The target is an IS3 family transposase from Bacillales.

Target sequence: MQVSRGGYYEWRNRAQCPQKQRKASIVEAIKEIFVQSRETYGSPRITVELNHQGFTITQKTVSNYMREYGLRPKTAIKKGKKTTDSNHHQPIYPNLLKRDFHTDYPNKAWVADITYIWTREGWLYLASVMDLFSRKVIGWNISHRLTKELATTALHRAIRLQPPQEGLIHHSDRGSQYASHDYQAILREHGMLTSMSRKGDCYDNACIESFHATIEKDLLAHETYDTREEAKMSVWAYIACFYNEERTHSTIGYVSPNQFDRQYRQDQGGDTTASQKRGKQT

Starting minibinder sequence: MSERERRFRRLFREYRRLQRELFRNPNPETVRQLLRVIRQMLRVMGLPGRMEEIFREFIAMIAEIFGEEISAEELAELLNEALAEIR

A model of the two together, with the target as the first chain:
């Protein structure tokens, strides 16, 4: 029955089962999307947006919640057909990561996602940014609210730790946090390219194991938290002491991440045909 | 489960126990014990070169959560003590 690491499934469903708090979180996201659409989106479009944000929910359930909370779409008079077509204010970007996308250097692609953490005080939300080459979490932020600041703070921290170069692919789901004007403005400011896919749609799975899935298996399935601050300290220790040190060590084998970044920059980033790759001097 | 992971998980359980104690009774000695466990976890993972950065992050987090119960001077002393032990 007890299996070691390879078949580890002993975690109990107690830590992931407060459906009332999950409902409240989903209802808040529905209200946000509804307001952002100027009250024109019905349950089909809201479900699409929720799935982009990483909720696994059906249109029927979304419709039931909208009815329960009185969220009735307006029959909109068109205010400009292009600006109000099915894509709303927040654009949806194509998936730039092909199924077997491979990274051979750091800062080629970053992956962002949001993890939902239950505590007895309520939900806590972890936004993370991971370098796809090293699998290192290079920026993260935790908040009790699903706001755009949750995600933009994690992004700013990633940029500070590992300054991006132009052309870096930033990949996420199509959640409103990532599609927001503020988030996209940060990406544009640093020359990053936006890539998006559906969070629940795993056809990119062969290239990207989400940080959410990893931390759920390694930590959250085994923990019961009384308070949000307790959960924050637990998540911090996991990221700082285990995840990043393990991934960094395993990925680079014999050199530190900083040494690898420095070598990449000196060797011209690997994907350029800059002529002199040696004999360089001061 | 590898021996390294088994050792880490034991230390992480101790970290969690001390963390719960800190929430029940915030005090500098429990923070000192947490710093020692963090050092051990980093040594088990084989990359002690990040200890200074991680200790500073930990102390900053403690200051944010427990700044009314543990003074900035006490936290600075704990940090300096932990950094001196790396050498």
């Amino acid at each position: 029955m007890q299996v070691s690491r390879g078949g580890y499934y002993e975690w109990r469903n107690r830590a992931q089962c407060p459906q009332k708090q999950r409902k409240a979180s989903i209802v808040e996201a529905i209200k946000e999307i509804f307001v952002q659409s100027r009250e024109t989106y019905g349950s089909p479009r809201i479900t699409v947006e929720l799935n982009h944000q990483g909720f696994t929910i059906t249109q029927k359930t979304v419709s039931n919640y909208m009815r329960e909370y009185g969220l009735r779409p307006k029959t909109a008079i068109k205010k400009g057909k292009k600006t109000t077509d099915s894509n709303h204010h927040q654009p949806i970007y194509p998936n730039l990561l092909k199924r077997d996308f491979h990274t051979d250097y750091p800062n080629k692609a970053w992956v962002a996602d949001i993890t939902y953490i239950w505590t007895r005080e309520g939900w806590l939300y972890l936004a993370s940014v991971m370098d796809l080459f090293s699998r290192k979490v290079i920026g993260w932020n935790i908040s009790h609210r699903l706001t755009k600041e949750l995600a933009t703070t994690a992004l700013h921290r990633a940029i500070r730790l590992q300054p991006p170069q132009e052309g870096l692919i930033h990949h996420s789901d199509r959640g409103s946090q990532y599609a927001s004007h503020d988030y996209q403005a940060i990406l544009r400011e640093h020359g990053m390219l936006t890539s998006m896919s559906r969070k629940g749609d795993c056809y990119d799975n062969a290239c990207i194991e989400s940080f959410h899935a990893t931390i759920e298996k390694d930590l959250l399935a085994h923990e019961t938290y009384d308070t949000r601050e307790e959960a924050k300290m637990s998540v911090w220790a996991y990221i700082a002491c285990f995840y990043n040190e393990e991934r960094t060590h395993s990925t680079i084998g014999y050199v530190s991440p900083n040494q690898f970044d420095r070598q990449y920059r000196q060797d011209q980033g690997g994907d350029t045909t800059a002529s002199q790759k040696r004999g360089k001097q001061t | 489960m590898s021996e390294r992971e088994r050792r880490f998980r034991r230390l992480f359980r101790e970290y969690r126990r001390l963390q719960r104690e800190l929430f029940r009774n915030p005090n500098p000695e429990t923070v000192r014990q947490l710093l020692r466990v963090i050092r051990q976890m980093l040594r088990v993972m084989g990359l002690p070169g990040r200890m200074e950065e991680i200790f500073r992050e930990f102390i900053a987090m403690i200051a944010e959560i427990f700044g009314e119960e543990i003074s900035a001077e006490e936290l600075a002393e704990l940090l300096n003590e932990a950094l001196a032990e790396i050498r």

All structures here are computed, and every binding outcome is a prediction drawn from their interfaces rather than a measurement.

## Step 1: F23V

Problem: Is the F23V variant predicted to hold onto the target as well as its parent, the starting design?

Solution: Yes, about as well. Phe23, in the binder's first helix, rests against target Glu229, Glu230 and Met233, whereas the smaller valine only grazes Thr227 and Met233. Binder Tyr15 and Phe66 take up packing on Met233 as Ile62 lets go, which may compensate. The parent stays.

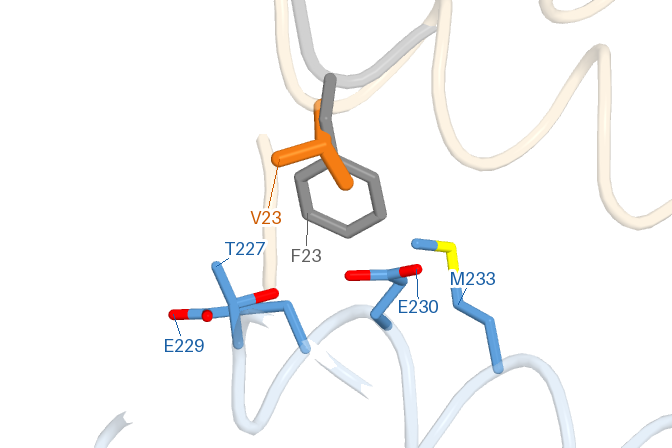
F23V near target Thr227, Glu229, Glu230 and Met233, with the old side chain gray, the new one orange and target residues blue. The close-ups each come from a single predicted structure, whose polar contacts are dashed; some don't hold up in repeat predictions, and the text doesn't count them.

## Step 2: F8M

Problem: Does F8M improve predicted binding?

Solution: No, it is roughly neutral. In the first helix, Phe8 lies against target Cys241 and Phe242. Methionine keeps Phe242 and trades Cys241 for Glu246, while some packing by binder Arg16, Leu42 and Leu47 disappears. A flexible hydrophobic chain seems an adequate substitute in this setting, but the mutation is not kept.

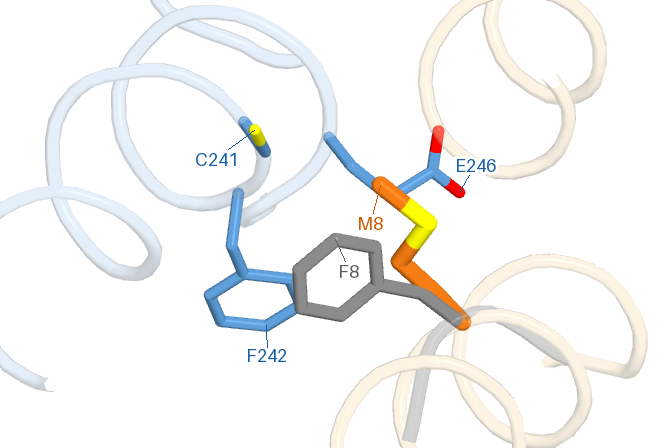
F8M with target Cys241, Phe242 and Glu246, the old binder overlaid on the new pose.

## Step 3: F58Y

Problem: Would F58Y be expected to bind any differently from the parent?

Solution: Yes, far more weakly. Phe58, in the binder's third helix, packs against target Trp236. Tyrosine keeps that contact and adds Met233, but binder Gln19 loses its hold on Met233 and its hydrogen bond to the target's Glu230 backbone. The added hydroxyl may be hard to accommodate in this nonpolar patch. Phe58 stays.

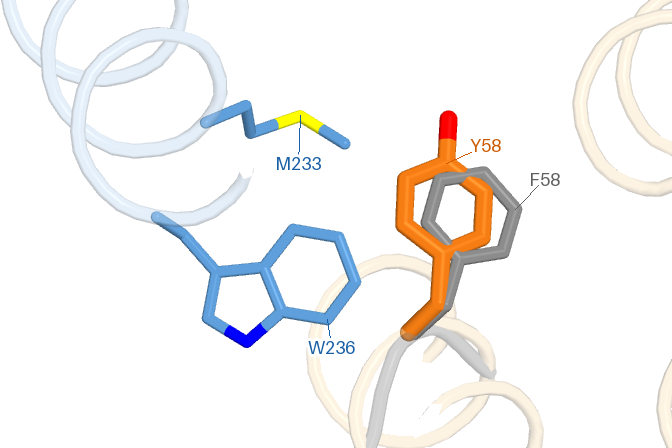
F58Y with target Met233 and Trp236, the old binder overlaid on the new pose.

## Step 4: I38L

Problem: Does the I38L variant keep its modelled grip on the target?

Solution: Yes, just as well. Both isomers pack against target Trp236 from the second helix, so the position of the branch apparently matters little. A new hydrogen bond from binder Ser2 to target Glu246 brings no clear benefit, and the parent is unchanged.

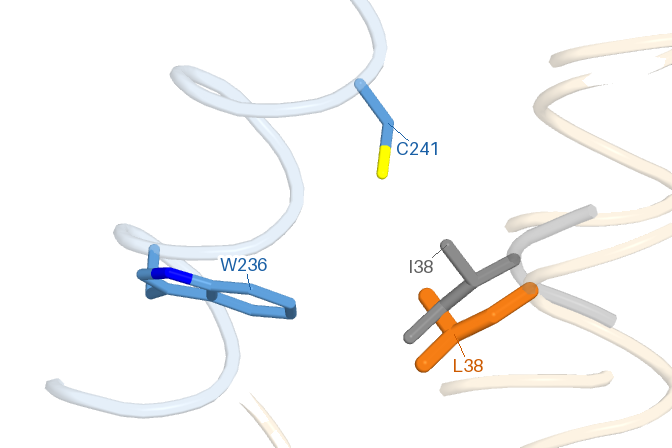
I38L beside target Trp236 and Cys241.

## Step 5: Q19H

Problem: Is Q19H predicted to improve binding?

Solution: No, it makes binding far worse. Gln19, in the first helix, hydrogen-bonds to the backbone of target Glu230 and touches Met233. Histidine packs on both without that bond. Binder Tyr15 also loses its bond to the Met233 backbone, and binder Arg16 loses Tyr225 packing and its Glu230 salt bridge. The rigid ring probably fits poorly and unsettles its neighbours. It is rejected.

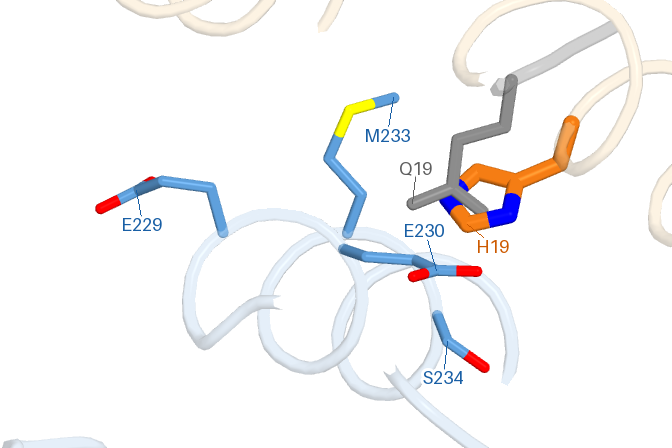
Q19H among target Glu229, Glu230, Met233 and Ser234.

## Step 6: Q19L + F58K

Problem: Would Q19L + F58K change how strongly the binder is predicted to bind?

Solution: Yes, it binds far more weakly. No reliable bound structure emerges, so there are no new contacts to read. Leucine removes the polar tip that faced target Glu230, and lysine puts a charge where a ring met target Trp236. Either could be responsible, and both are dropped.

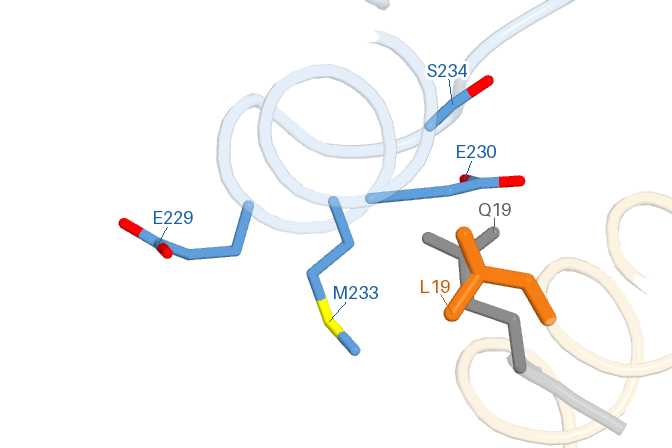
Q19L with target Glu229, Glu230, Met233 and Ser234.

## Step 7: Y15I

Problem: Is the Y15I variant expected to hold on as well as the parent?

Solution: No, far less well. From the first helix, Tyr15 covers target Ala237 and hydrogen-bonds to the Met233 backbone. Isoleucine, shorter and lacking a hydroxyl, merely brushes Ala237. Binder Gln19 also loses its hydrogen bond, and binder Ile62 its Met233 contact. Tyrosine's reach and polar tip both seem useful, and it stays.

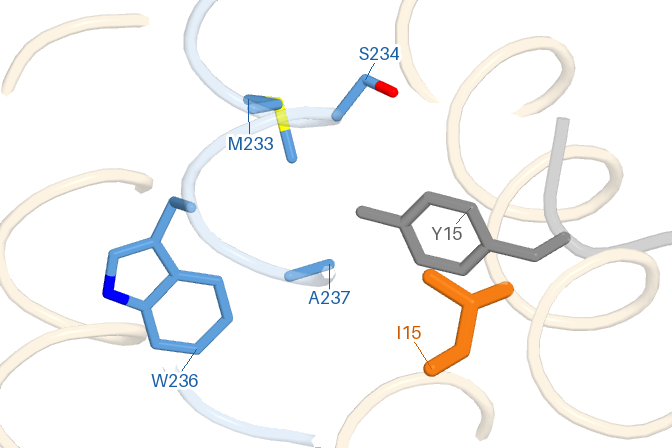
Y15I near target Met233, Ser234, Trp236 and Ala237.

## Step 8: R20Q

Problem: Does R20Q strengthen computed binding?

Solution: No, it makes little difference. Arg20, in the first helix, only skims target Glu223 and Glu230, and glutamine only skims Glu230. There seems to be little interaction to lose in this parent, which carries on unchanged.

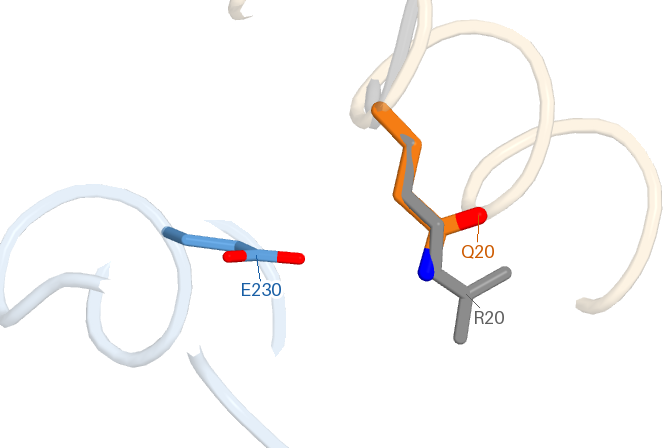
R20Q near target Glu230, the old binder overlaid on the new pose.

## Step 9: E5Q

Problem: Would E5Q leave predicted binding any different from the parent's?

Solution: Yes, stronger. Glu5, early in the first helix, has no lasting target contact. Glutamine hydrogen-bonds to target Glu246, and binder Arg4 gains packing on target His249. Swapping a carboxylate for an amide plausibly removes repulsion while supplying a donor for the target's acid. The E5Q variant becomes the parent.

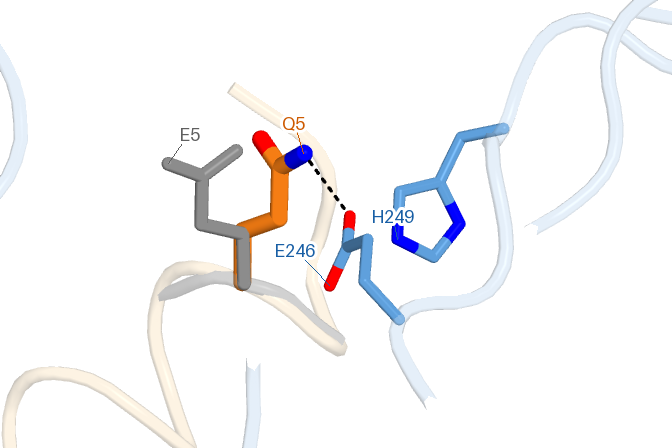
E5Q with target Glu246 and His249, the old binder overlaid on the new pose.

## Step 10: E57D + I65F

Problem: Does the E57D + I65F variant hold the target as well as the new parent in the prediction?

Solution: Yes, about equally. Both positions are in the third helix. The shorter Asp57 still packs against target Trp236 but loses glutamate's hydrogen bond to it. Phe65 keeps isoleucine's contacts with target Glu229 and Met233 and adds Lys232. A loss and a gain may cancel, or neither may matter much. Neither is kept.

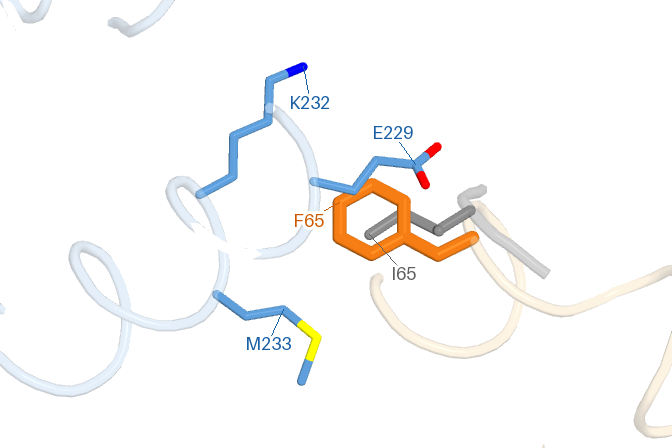
I65F against target Glu229, Lys232 and Met233.

## Step 11: F12L + I62V

Problem: Does F12L + I62V improve modelled binding?

Solution: No, it makes binding worse. Phe12, in the first helix, packs against target Leu219 and Ala237, while leucine finds no stable partner. In the third helix, Ile62 rests on target Met233, which valine hardly reaches. The binder shifts, and its Gln5 loses the bond to target Glu246. Reduced hydrophobic bulk is a likely cause, though the two mutations cannot be separated. The parent stays.

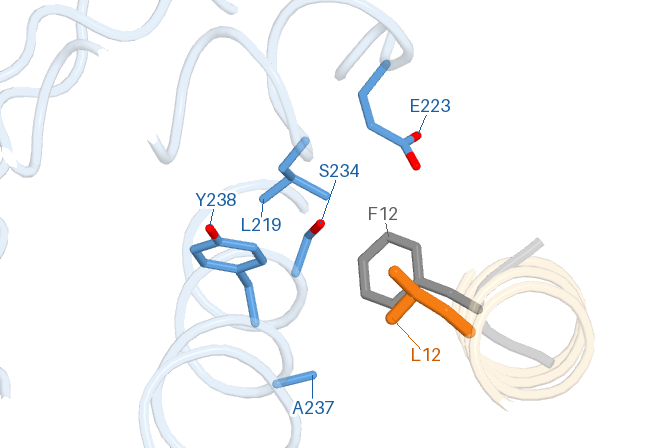
F12L among target Leu219, Glu223, Ser234, Ala237 and Tyr238.

## Step 12: R16M + F58V

Problem: Would R16M + F58V be predicted to bind differently from the parent?

Solution: Yes, more weakly. Arg16, in the first helix, forms salt bridges with target Glu223 and Glu230 and packs on Tyr225. Uncharged methionine only packs, against Leu219 and Glu223. Val58 still touches target Trp236, and binder Gln5 and Tyr15 lose their hydrogen bonds. The missing salt bridges may explain the decline, but the smaller residue at binder position 58 could contribute. Both mutations are discarded.

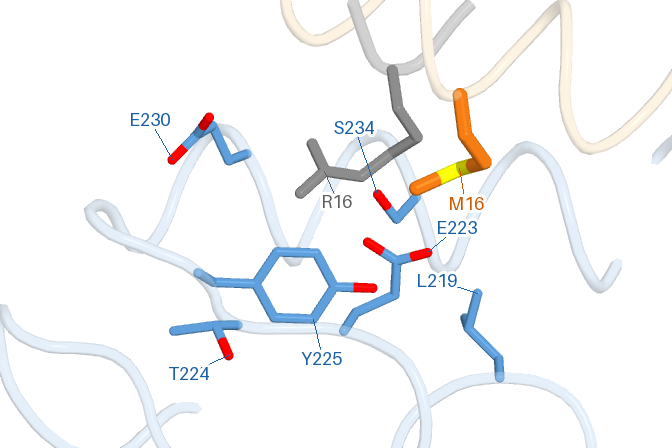
R16M with target Leu219, Glu223, Thr224, Tyr225, Glu230 and Ser234.

## Step 13: R16E + E57K

Problem: Is the R16E + E57K variant computed to hold on as well as before?

Solution: No, far less well. With both charges reversed, the binder adopts a different pose. Glu16 pairs with target Lys232 instead of Glu223 and Glu230, while Lys57 leaves target Trp236 for Cys241 and a salt bridge with Glu246. An acid at binder position 16 would probably be repelled in the original pose, though neither reversal is tested alone. The parent stays.

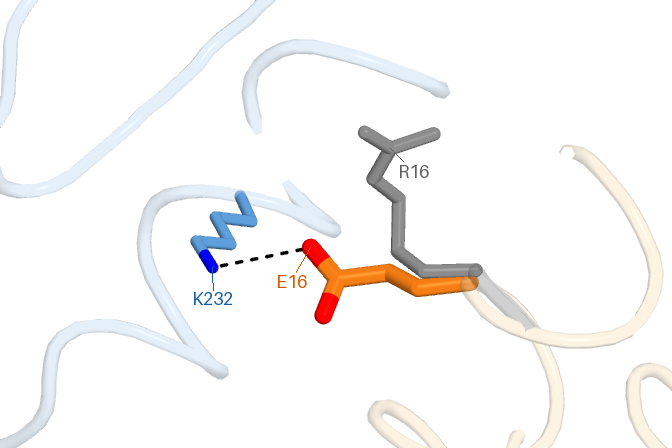
R16E with target Lys232, the old binder overlaid on the new pose.

## Step 14: F8M + R20M

Problem: Is F8M + R20M expected to improve binding?

Solution: No, it weakens binding. Met8 touches target Glu246 in place of Cys241 and Phe242. In this parent, Arg20 has a salt bridge to target Glu223, and methionine offers no lasting contact in return. The binder shifts, and its Gln5 loses the hydrogen bond. F8M and R20Q were each neutral in the earlier parent, so the cost could come from the pairing, from Met20 itself or from the changed background. Neither mutation is kept.

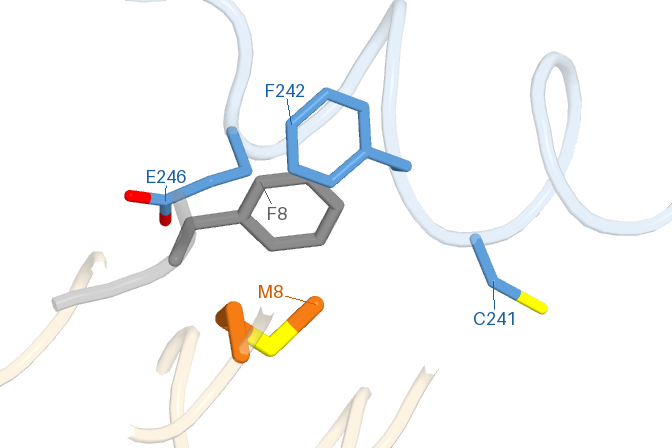
F8M near target Cys241, Phe242 and Glu246.

## Step 15: R16K

Problem: Would R16K alter predicted binding relative to the parent?

Solution: Yes, it binds more weakly. Lysine keeps the salt bridge to target Glu223 but loses the one to Glu230, along with arginine's packing on both acids and Tyr225. Charge alone appears insufficient: arginine's broad guanidinium group can span two acids more readily than lysine's single amine. Arg16 stays.

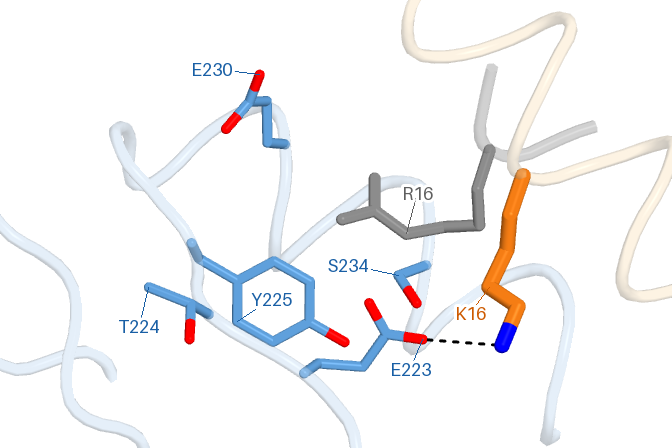
R16K with target Glu223, Thr224, Tyr225, Glu230 and Ser234.

## Step 16: R9W + Q19E

Problem: Is the R9W + Q19E variant predicted to hold the target as well as the parent?

Solution: Yes, and even better. In the first helix, Arg9 only grazes target Asp218, whereas tryptophan packs against Asp218, Tyr238 and Phe242. Glu19 retains glutamine's packing on target Glu230 and Met233, but gives up the backbone hydrogen bond and brings a like charge near Glu230. Binder Arg4 gains a hydrogen bond to target His249, and binder Arg50 loses a salt bridge to Glu245. The new aromatic packing may outweigh these losses, but neither mutation is tested alone. Both are carried forward.

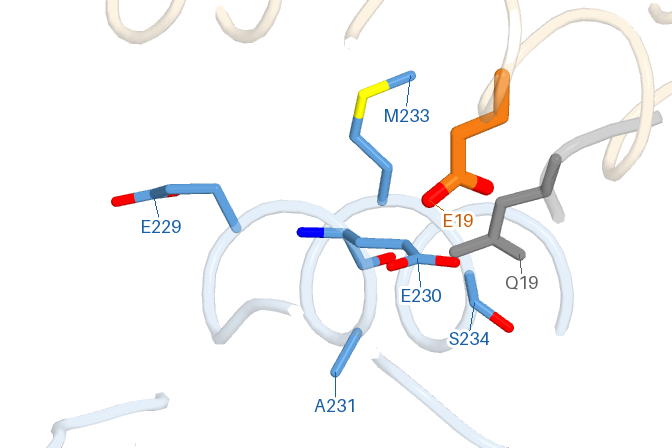
Q19E among target Glu229, Glu230, Ala231, Met233 and Ser234.

## The final design

The best design carries E5Q + R9W + Q19E. It has a confidently modelled interface and is predicted to bind better than the start.

Final sequence: MSERQRRFWRLFREYRRLERELFRNPNPETVRQLLRVIRQMLRVMGLPGRMEEIFREFIAMIAEIFGEEISAEELAELLNEALAEIR

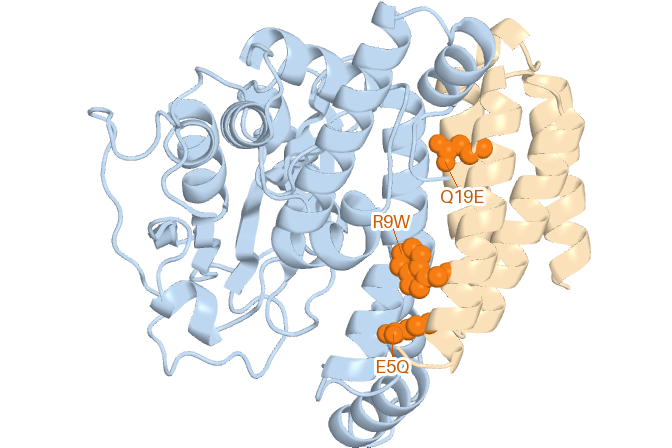
The final complex, with the target pale blue, the binder pale orange and side chains that differ from the start as orange spheres.

## What the target wants

The predictions favor a binder that covers the target's helical stretch from Met233 to Phe242 with hydrophobic side chains and meets the acids at either end with suitable polar groups. On the binder's first helix, the best-supported choices are Tyr15 reaching the target's Met233 backbone, Arg16 spanning Glu223 and Glu230, and a neutral donor, Gln5, facing Glu246. Binder Phe12 and Trp9 also appear useful, though their evidence comes from paired mutations. Binder position 19 accepts glutamine or, alongside Trp9, glutamate, so shape may count for more there than the hydrogen bond.

From the binder's other helices, the predictions favor Phe58 against target Trp236, with isoleucine or leucine at position 38 and probably Ile62 against target Met233. Binder positions 8, 20 and 23 each tolerate a single substitution in the starting design, but that tolerance may not survive further changes.

The predictions argue against a hydroxyl on binder Phe58, histidine at position 19, isoleucine at position 15 and replacing Arg16, even with lysine. They also disfavor shrinking binder Phe12 and Ile62 together, or reversing the charges at binder positions 16 and 57 together.